Antibody Fv variants against an SseB-like protein

The target was a type III secretion system (T3SS) SseB-like protein from Actinomycetes.

Target sequence: MSQQPERPPGPPITEEMREQARQTPDSWLYIVDPGYQESGENIPPEGVVGAYRIDSEGEIDEEFHHNDEYEPSEQSITMPEPTNELERVLQRVATGEAPEADLPPAVLDSDLLLYAPETDDDAIYAAEMTDGSRLVPACTSVARVPEGWPGYRTVPGSALPELLDGLDLGLNLDEGLRAVIPHSVIMETAASRG

Starting Fv, numbered sequentially along each chain: VH: QVQLVQSGAEVKKPGASVKVSCKASGYVVFNPRVNWVRQAPGQGLEWMGWIDPDDGDTNYAQKVQGRVTMTADTSTSTAYMDLRSLRSDDTAVYYCARPPNLRHKGVMAVWGQGTTVTVSS VL: DIVMTQTPLSLSVTPGQPASISCKSSQSPPEFNIETYAYWYLQKPGQPPQLLIYKTSNRASGVPDRFSGSGSGTDFTLKISRVEAEDVGIYYCMQRHLSTPTFGQGTKVEIK

Predicted structure:
């Protein structure tokens, strides 16, 4: 399995921050995304990256507590650049900017790289998951193909209704941004497009 | 739509442990942080912790710190909550819950059906 | 430690009448100008909780427009403009601090 990214640590703790913290014991030092500071208004919860704890003696605990309500500003976005329209749709669905229903049509309109034991092998190969279920592993672009794959087969997404033979599609399974799409959904989407 | 399906009810003695599973099915676009929330009989909701399946990071409520382990299997979109050294006041319905997308990580929009754990001597 | 205090803890409402639930956070607004959100959940009898309101005032998908949320700072309110029989259950407010959510005690709503 590919290595998953770790969350970065908080910003460095400066002497200015320590001096300020000594004046506010038993509190929090909040870190704000600079993109939100330009408004001149109150900072919404989405603009807070996280915080450091200040103990009862005014000392900063170096553990950084991430804020689950944080939404990175445009100048703070770190998502990888999408390489094609399918990856753009996948990102928009993942962030809630597009409905999940946009993903199956985008799959049908795209080329997919299906796992194969040799490049250009014409068969369909399934992976068995730890719960015994099986799916067809695929990648959305060459950039997403794991180094451990021995090869892959490029197919048009429009061929998937027939090719999958009742198996679900697993997109980018070694990535943090991944999808599993039921074969039935792919079939229904293809039928509705007529 | 994603659905969260939890493992079945458990009856345990004090001092034992229990492991509850929570599997995402349907559209699984990503493996979001999974929260665990319990509810003792006649009581309110109590957050127990979360697991981030991407990096295995966890955050546990202080009340259960040291007795709970949360894990995830991203290949099957399944999260687990293992509670050890069970006491009678651990009797509760245990829920898993997740955000609807990666942008709104603070929102518990999708809930499992619940798993009843009964701890009795 | 944040404590979310709901009032009232119980409501008995004639169908068609309004209801209002208050939620107060023990966390004082910081001296920083950082806003806060509250979230509201309904747990109908025998069911898991369901999200009603997120980020203080936004209705979750499928939630009728008779539900509305408001508030700021430490004080938040859920209103039901006309209570219907299907609204029976326990309502919970919730607030997050960083990565840690805290639920209120719950408000039981019953029909008279």
């Amino acid at each position: 399995m590919s290595q998953q990214p770790e969350r970065p640590p908080g910003p460095p703790i400066t002497e200015e921050m320590r001096e300020q913290a000594r004046q506010t014991p038993d509190s929090w030092l909040y870190i704000v995304d600079p993109g939100y500071q330009e408004s001149g208004e109150n900072i919404p919860p989405e603009g807070v990256v996280g915080a450091y704890r200040i103990d009862s003696e005014g000392e900063i605990d170096e553990e950084f507590h991430h804020n689950d309500e944080y939404e990175p500003s445009e100048q703070s976005i770190t998502m990888p650049e999408p390489t094609n329209e399918l990856e753009r749709v996948l990102q928009r669905v993942a962030t809630g900017e597009a409905p999940e229903a946009d993903l199956p049509p985008a799959v049908l309109d795209s080329d997919l790289l299906l796992y194969a034991p040799e490049t250009d092998d014409d068969a369909i190969y399934a992976a068995e998951m730890t719960d015994g279920s099986r799916l067809v592993p695929a990648c959305t672009s060459v950039a997403r193909v794991p180094e451990g794959w021995p090869g892959y087969r490029t197919v048009p997404g429009s061929a998937l209704p027939e090719l999958l033979d009742g198996l679900d599609l697993g997109l980018n399974l070694d990535e943090g941004l991944r999808a599993v799409i039921p074969h039935s959904v792919i079939m229904e989407t293809a039928a509705s497009r007529g | 739509q994603v659905q969260l399906v939890q493992s079945g009810a458990e009856v345990k003695k004090p001092g034992a442990s229990v492991k509850v599973s929570c599997k995402a099915s349907g559209y699984v676009v990503f493996n979001p942080r999974v929260n665990w929330v319990r509810q003792a009989p006649g009581q309110g909701l109590e957050w127990m912790g979360w697991i981030d399946p991407d990096d295995g990071d966890t955050n546990y409520a202080q009340k259960v710190q040291g007795r709970v382990t949360m894990t995830a299997d991203t290949s099957t979109s399944t999260a687990y909550m293992d509670l050890r050294s069970l006491r009678s006041d651990d009797t509760a319905v245990y829920y898993c819950a997740r955000p609807p997308n990666l942008r709104h990580k603070g929102v518990m929009a999708v809930w499992g059906q619940g798993t009843t754990v009964t701890v009795s001597s | 430690d944040i404590v979310m205090t709901q009032t009232p803890l119980s409501l008995s409402v004639t169908p068609g009448q309004p209801a209002s639930i208050s939620c107060k956070s023990s966390q004082s607004p910081p001296e920083f100008n950082i806003e806060t959100y509250a979230y509201w959940y309904l747990q109908k009898p025998g069911q898991p909780p369901q999200l009603l309101i997120y980020k203080t005032s936004n209705r979750a998908s499928g939630v009728p427009d008779r539900f509305s949320g408001s508030g700021s700072g430490t004080d938040f309110t859920l209103k039901i403009s006309r209570v219907e029989a299907e609204d029976v259950g326990i309502y919970y407010c919730m607030q997050r601090h960083l990565s840690t959510p805290t639920f209120g005690q719950g408000t039981k709503v019953e029909i008279k």

Every structure and outcome below reflects how a prediction model saw the interface, and none was measured in a laboratory.

Trial 1. Light-chain R96H replaced a CDR-L3 arginine that lay against target D68 and E69 and formed a salt bridge with D68. The mutation was predicted to be harmless, and the starting design remained the running best. Histidine kept the contact with E69 but lost the salt bridge, while heavy-chain D73 settled against target T130. That salt bridge therefore seemed dispensable.

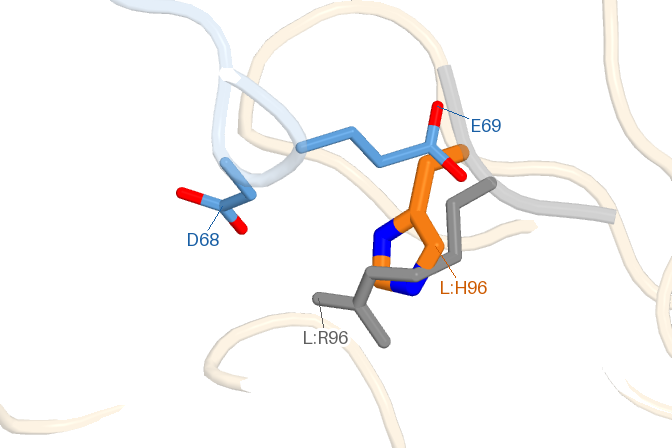
Light-chain R96H beside target D68 and E69, with the old side chain in gray, the new one in orange and target residues in blue. The close-ups each come from a single predicted structure, whose polar contacts are dashed; a bond that most other predictions lack is treated as absent in the text.

Trial 2. Light-chain R96T put a short, branched side chain in place of the same arginine next to target D68 and E69. It ranked worse than the running best and was dropped. Threonine only grazed E69. Nearby, light-chain L98 lost its contact with target N67 and its backbone hydrogen bond with D68, although light-chain S99 gained a bond to the D68 backbone. Since histidine had been tolerated, the position probably needed enough reach to rest on E69 more than it needed a full positive charge.

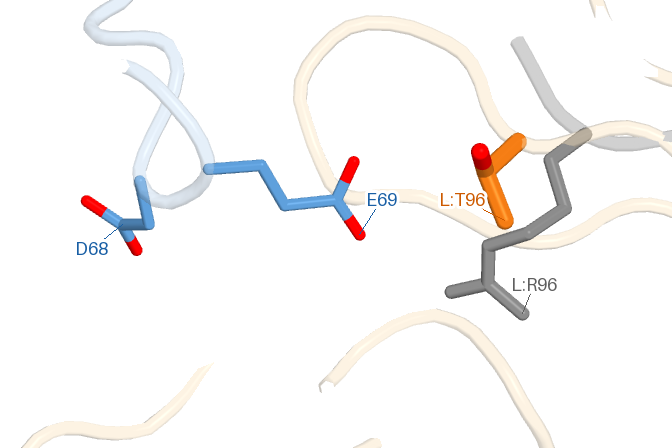
Light-chain R96T with target D68 and E69.

Trial 3. Heavy-chain D54S removed a negative charge from CDR-H2, where the aspartate had only brushed target G176. Computed binding stayed about level, so the running best was kept. Serine made contact with target Q4 instead, and the exchange suggested that neither contact contributed much.

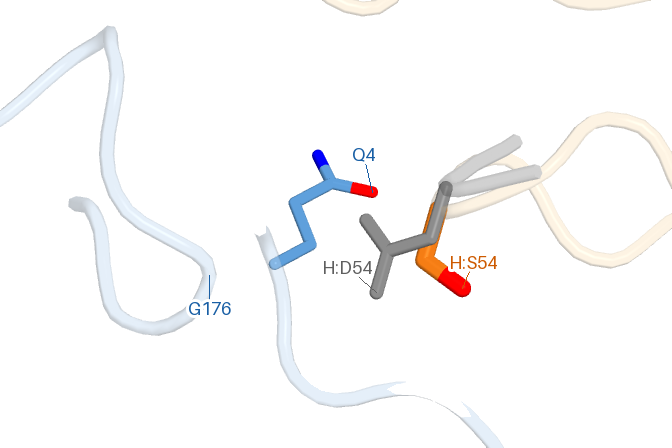
Heavy-chain D54S with target Q4 and G176.

Trial 4. Heavy-chain V29I enlarged a CDR-H1 valine that touched target L90 and V93 and shared a backbone hydrogen bond with R178. The variant ranked about the same as the running best and was not adopted. Isoleucine lacked those hydrophobic contacts, and its backbone bonded to target V180 instead. The loop apparently could sit in more than one way along this target strand at little cost.

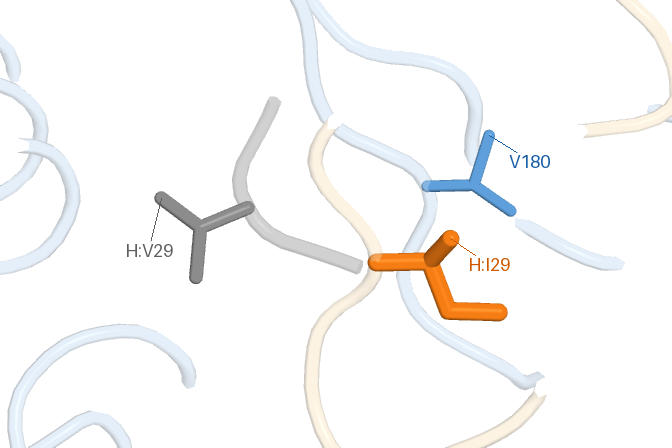
Heavy-chain V29I with target V180, the old binder overlaid on the new pose.

Trial 5. Light-chain I34F introduced an aromatic ring in CDR-L1, where isoleucine nestled among target Y30, I43 and V48. It underperformed in silico, and the running best kept isoleucine. Phenylalanine retained all those neighbors and also reached target V32, so the contacts did not explain the result. One possibility was that a rigid ring fitted this hydrophobic patch less comfortably than a smaller aliphatic group.

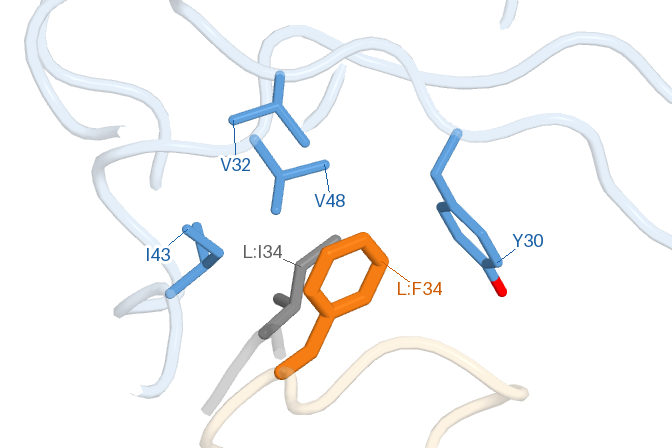
Light-chain I34F among target Y30, V32, I43 and V48.

Trial 6. Light-chain E31P changed a CDR-L1 glutamate that had no consistent contact with the target. Computed binding went up, and the variant became the running best. Proline rested against target Y30. Its ring suits aromatic surfaces and restricts the backbone, so the gain may have come from packing, from a steadier loop, or from removing a negative charge near an acidic target.

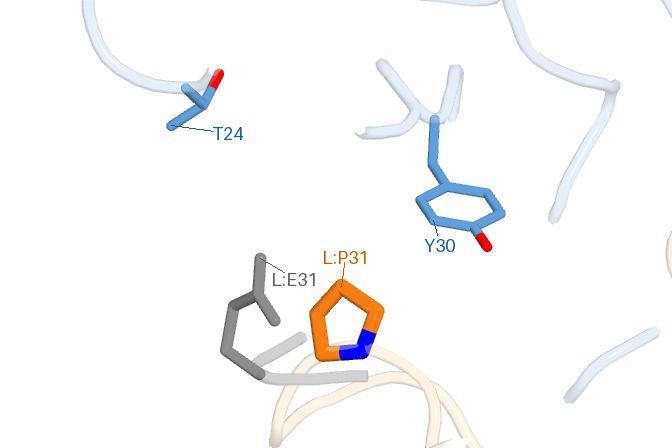
Light-chain E31P with target T24 and Y30.

Trial 7. Heavy-chain V29D placed a charge in CDR-H1 at a valine whose only contact in the running best was a backbone hydrogen bond with target R178. The mutation was predicted to be advantageous and was carried forward. Aspartate preserved that bond, lay along R178 and formed a salt bridge with it. Elsewhere, heavy-chain L102 gained contact with target T95, while the light chain gave up some packing against target P45 and E69. As isoleucine had made no clear difference here, charge pairing was the likely benefit.

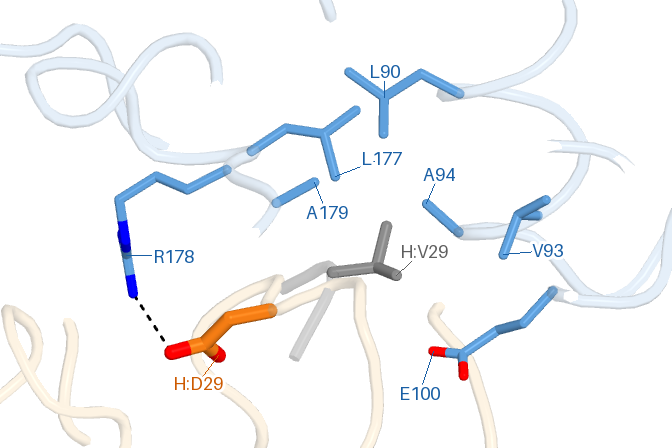
Heavy-chain V29D with target R178 and surrounding residues, including L90, V93 and E100.

Trial 8. Heavy-chain R33K exchanged one basic residue for another in CDR-H1, where arginine by then made only glancing contact with target D68. The ranking hardly moved, and the running best stood. Lysine leaned on D68 and formed a salt bridge with it. The cost of stripping water from the charges may have offset their attraction, a common reason why an added salt bridge brings no gain.

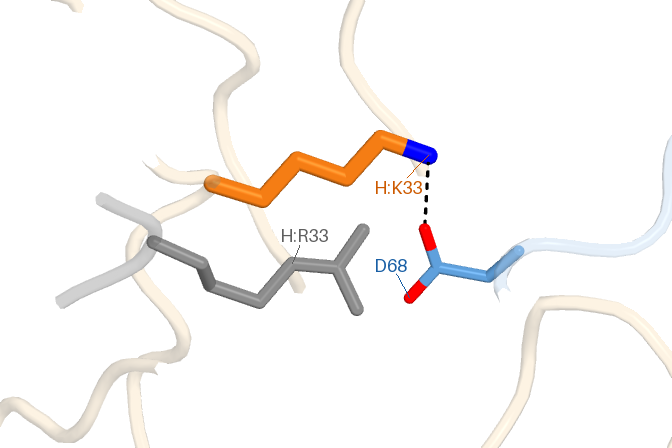
Heavy-chain R33K with target D68.

Trial 9. Heavy-chain V28T swapped a methyl group for a hydroxyl on a CDR-H1 valine that sat against target L90 and V93 and made a backbone hydrogen bond to E100. Computed binding went down relative to the running best, so valine stayed. Threonine kept the backbone bond and added another hydrogen bond to E100, but lost the hydrophobic contacts. Because the two side chains are similar in shape, the result pointed to a need for a nonpolar surface here.

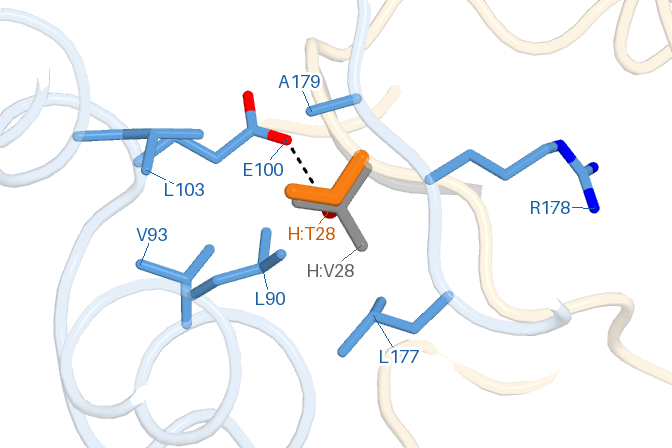
Heavy-chain V28T with target L90, V93, E100 and their neighbors.

Trial 10. Light-chain F32K replaced a CDR-L1 phenylalanine that had no persistent partner on the target. The mutation was predicted to be tolerated but did not displace the running best. Lysine just skimmed target N42. With neither side chain firmly engaged, even this large change in chemistry seemed to matter little.

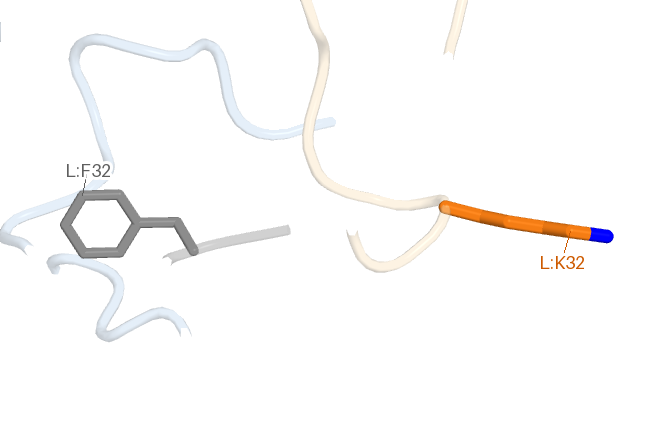
Light-chain F32K, the old binder overlaid on the new pose, with no target residue near enough to draw.

Trial 11. Light-chain K55R altered a CDR-L2 lysine that formed a salt bridge with target E46. The variant outperformed the running best in silico and took its place. Arginine lay against E46 and bridged to both E46 and E71, probably because its broad guanidinium group could span the two carboxylates. Other contacts also appeared and may have helped: heavy-chain K105 with target P72, light-chain F32 with target W28, and light-chain Y37 with target E69.

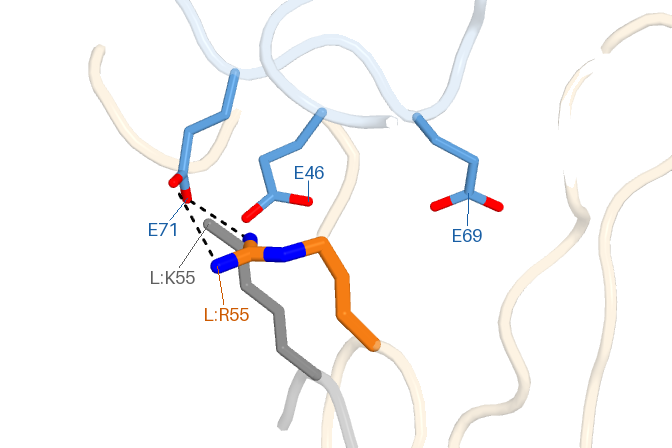
Light-chain K55R with target E46, E69 and E71.

Trial 12. Heavy-chain V28Y put a large aromatic residue in place of the valine that contacted target L90 and V93 and made a backbone hydrogen bond to E100. It ranked far worse than the running best and was discarded. Tyrosine touched V93, A94 and E100 but lost L90 and the backbone bond. Its heavy-chain neighbors also lost packing, Y27 against target I181 and D29 against target R178. The ring was probably too bulky for the site and disturbed the loop. Together with threonine, it suggested that both size and polarity were constrained at this position.

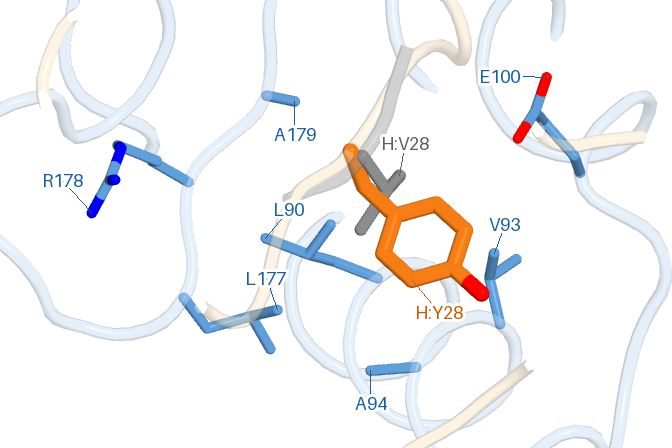
Heavy-chain V28Y with target residues including L90, V93, A94, E100 and R178.

Trial 13. Heavy-chain G106L added a side chain to a CDR-H3 glycine that scarcely reached target D68. Computed binding was essentially unchanged, as was the running best. Leucine made only faint contact with target D68, Y70 and E71, and heavy-chain R103 lost its contact with target T95. There seemed to be room for leucine, but little for it to gain in these largely acidic surroundings.

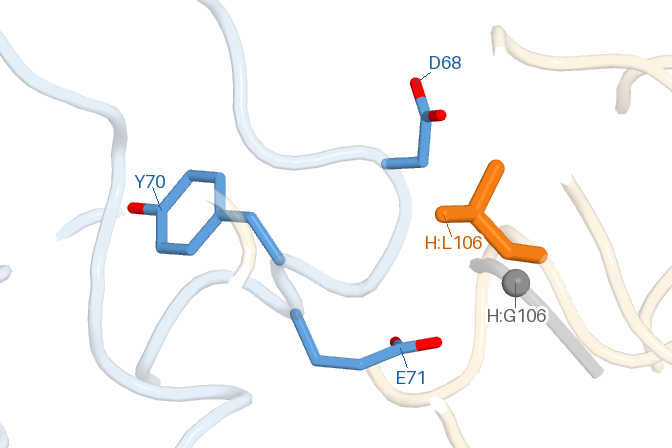
Heavy-chain G106L with target D68, Y70 and E71.

Trial 14. Heavy-chain N101G removed the side chain of a CDR-H3 asparagine that rested on target T95 and G96. The mutation was predicted to be severely damaging, and the running best retained asparagine. Glycine lost both contacts and only brushed target A94, while heavy-chain L102 came away from target I77. A new contact between heavy-chain V28 and target A94 did not compensate. Asparagine probably helped seat the loop against the end of a target helix, and glycine may also have made the loop too flexible.

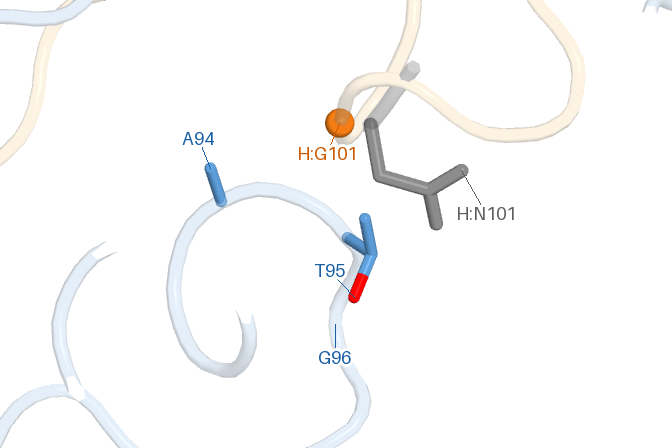
Heavy-chain N101G with target A94, T95 and G96.

The best design overall came from trial 11 and carried heavy-chain V29D with light-chain E31P and K55R. It ranked far better than the start, and its interface was predicted with confidence.

Final Fv: VH: QVQLVQSGAEVKKPGASVKVSCKASGYVDFNPRVNWVRQAPGQGLEWMGWIDPDDGDTNYAQKVQGRVTMTADTSTSTAYMDLRSLRSDDTAVYYCARPPNLRHKGVMAVWGQGTTVTVSS VL: DIVMTQTPLSLSVTPGQPASISCKSSQSPPPFNIETYAYWYLQKPGQPPQLLIYRTSNRASGVPDRFSGSGSGTDFTLKISRVEAEDVGIYYCMQRHLSTPTFGQGTKVEIK

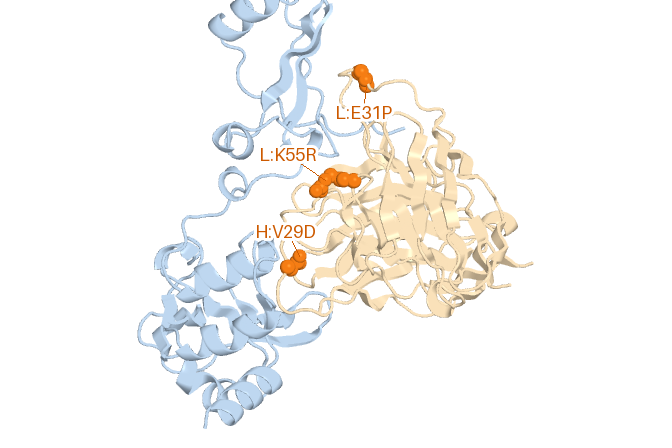
The final complex, with the target in pale blue, the binder in pale orange and the side chains that differ from the start as orange spheres.

On the heavy chain, the predictions favored a CDR-H1 that hydrogen-bonded to the target backbone at R178 and V180. Within that loop, Y27 covered target P104, I181, P182 and V185, a small nonpolar valine at 28 met L90 and V93, and an aspartate at 29 paired with R178. In CDR-H3 they favored asparagine at 101 against target T95 and G96, with neighboring L102 on target I77 and A94.

On the light chain, they favored proline at 31, which lay against target W28 in the final model, and aliphatic isoleucine at 34 against target Y30 and V48. The target's acidic surface was best matched by arginine at light-chain 55, between E46 and E71, and by a side chain at light-chain 96 long enough to reach E69, such as arginine or histidine. The predictions argued against a polar or bulky residue at heavy-chain 28, glycine at heavy-chain 101, phenylalanine at light-chain 34 and a short residue such as threonine at light-chain 96.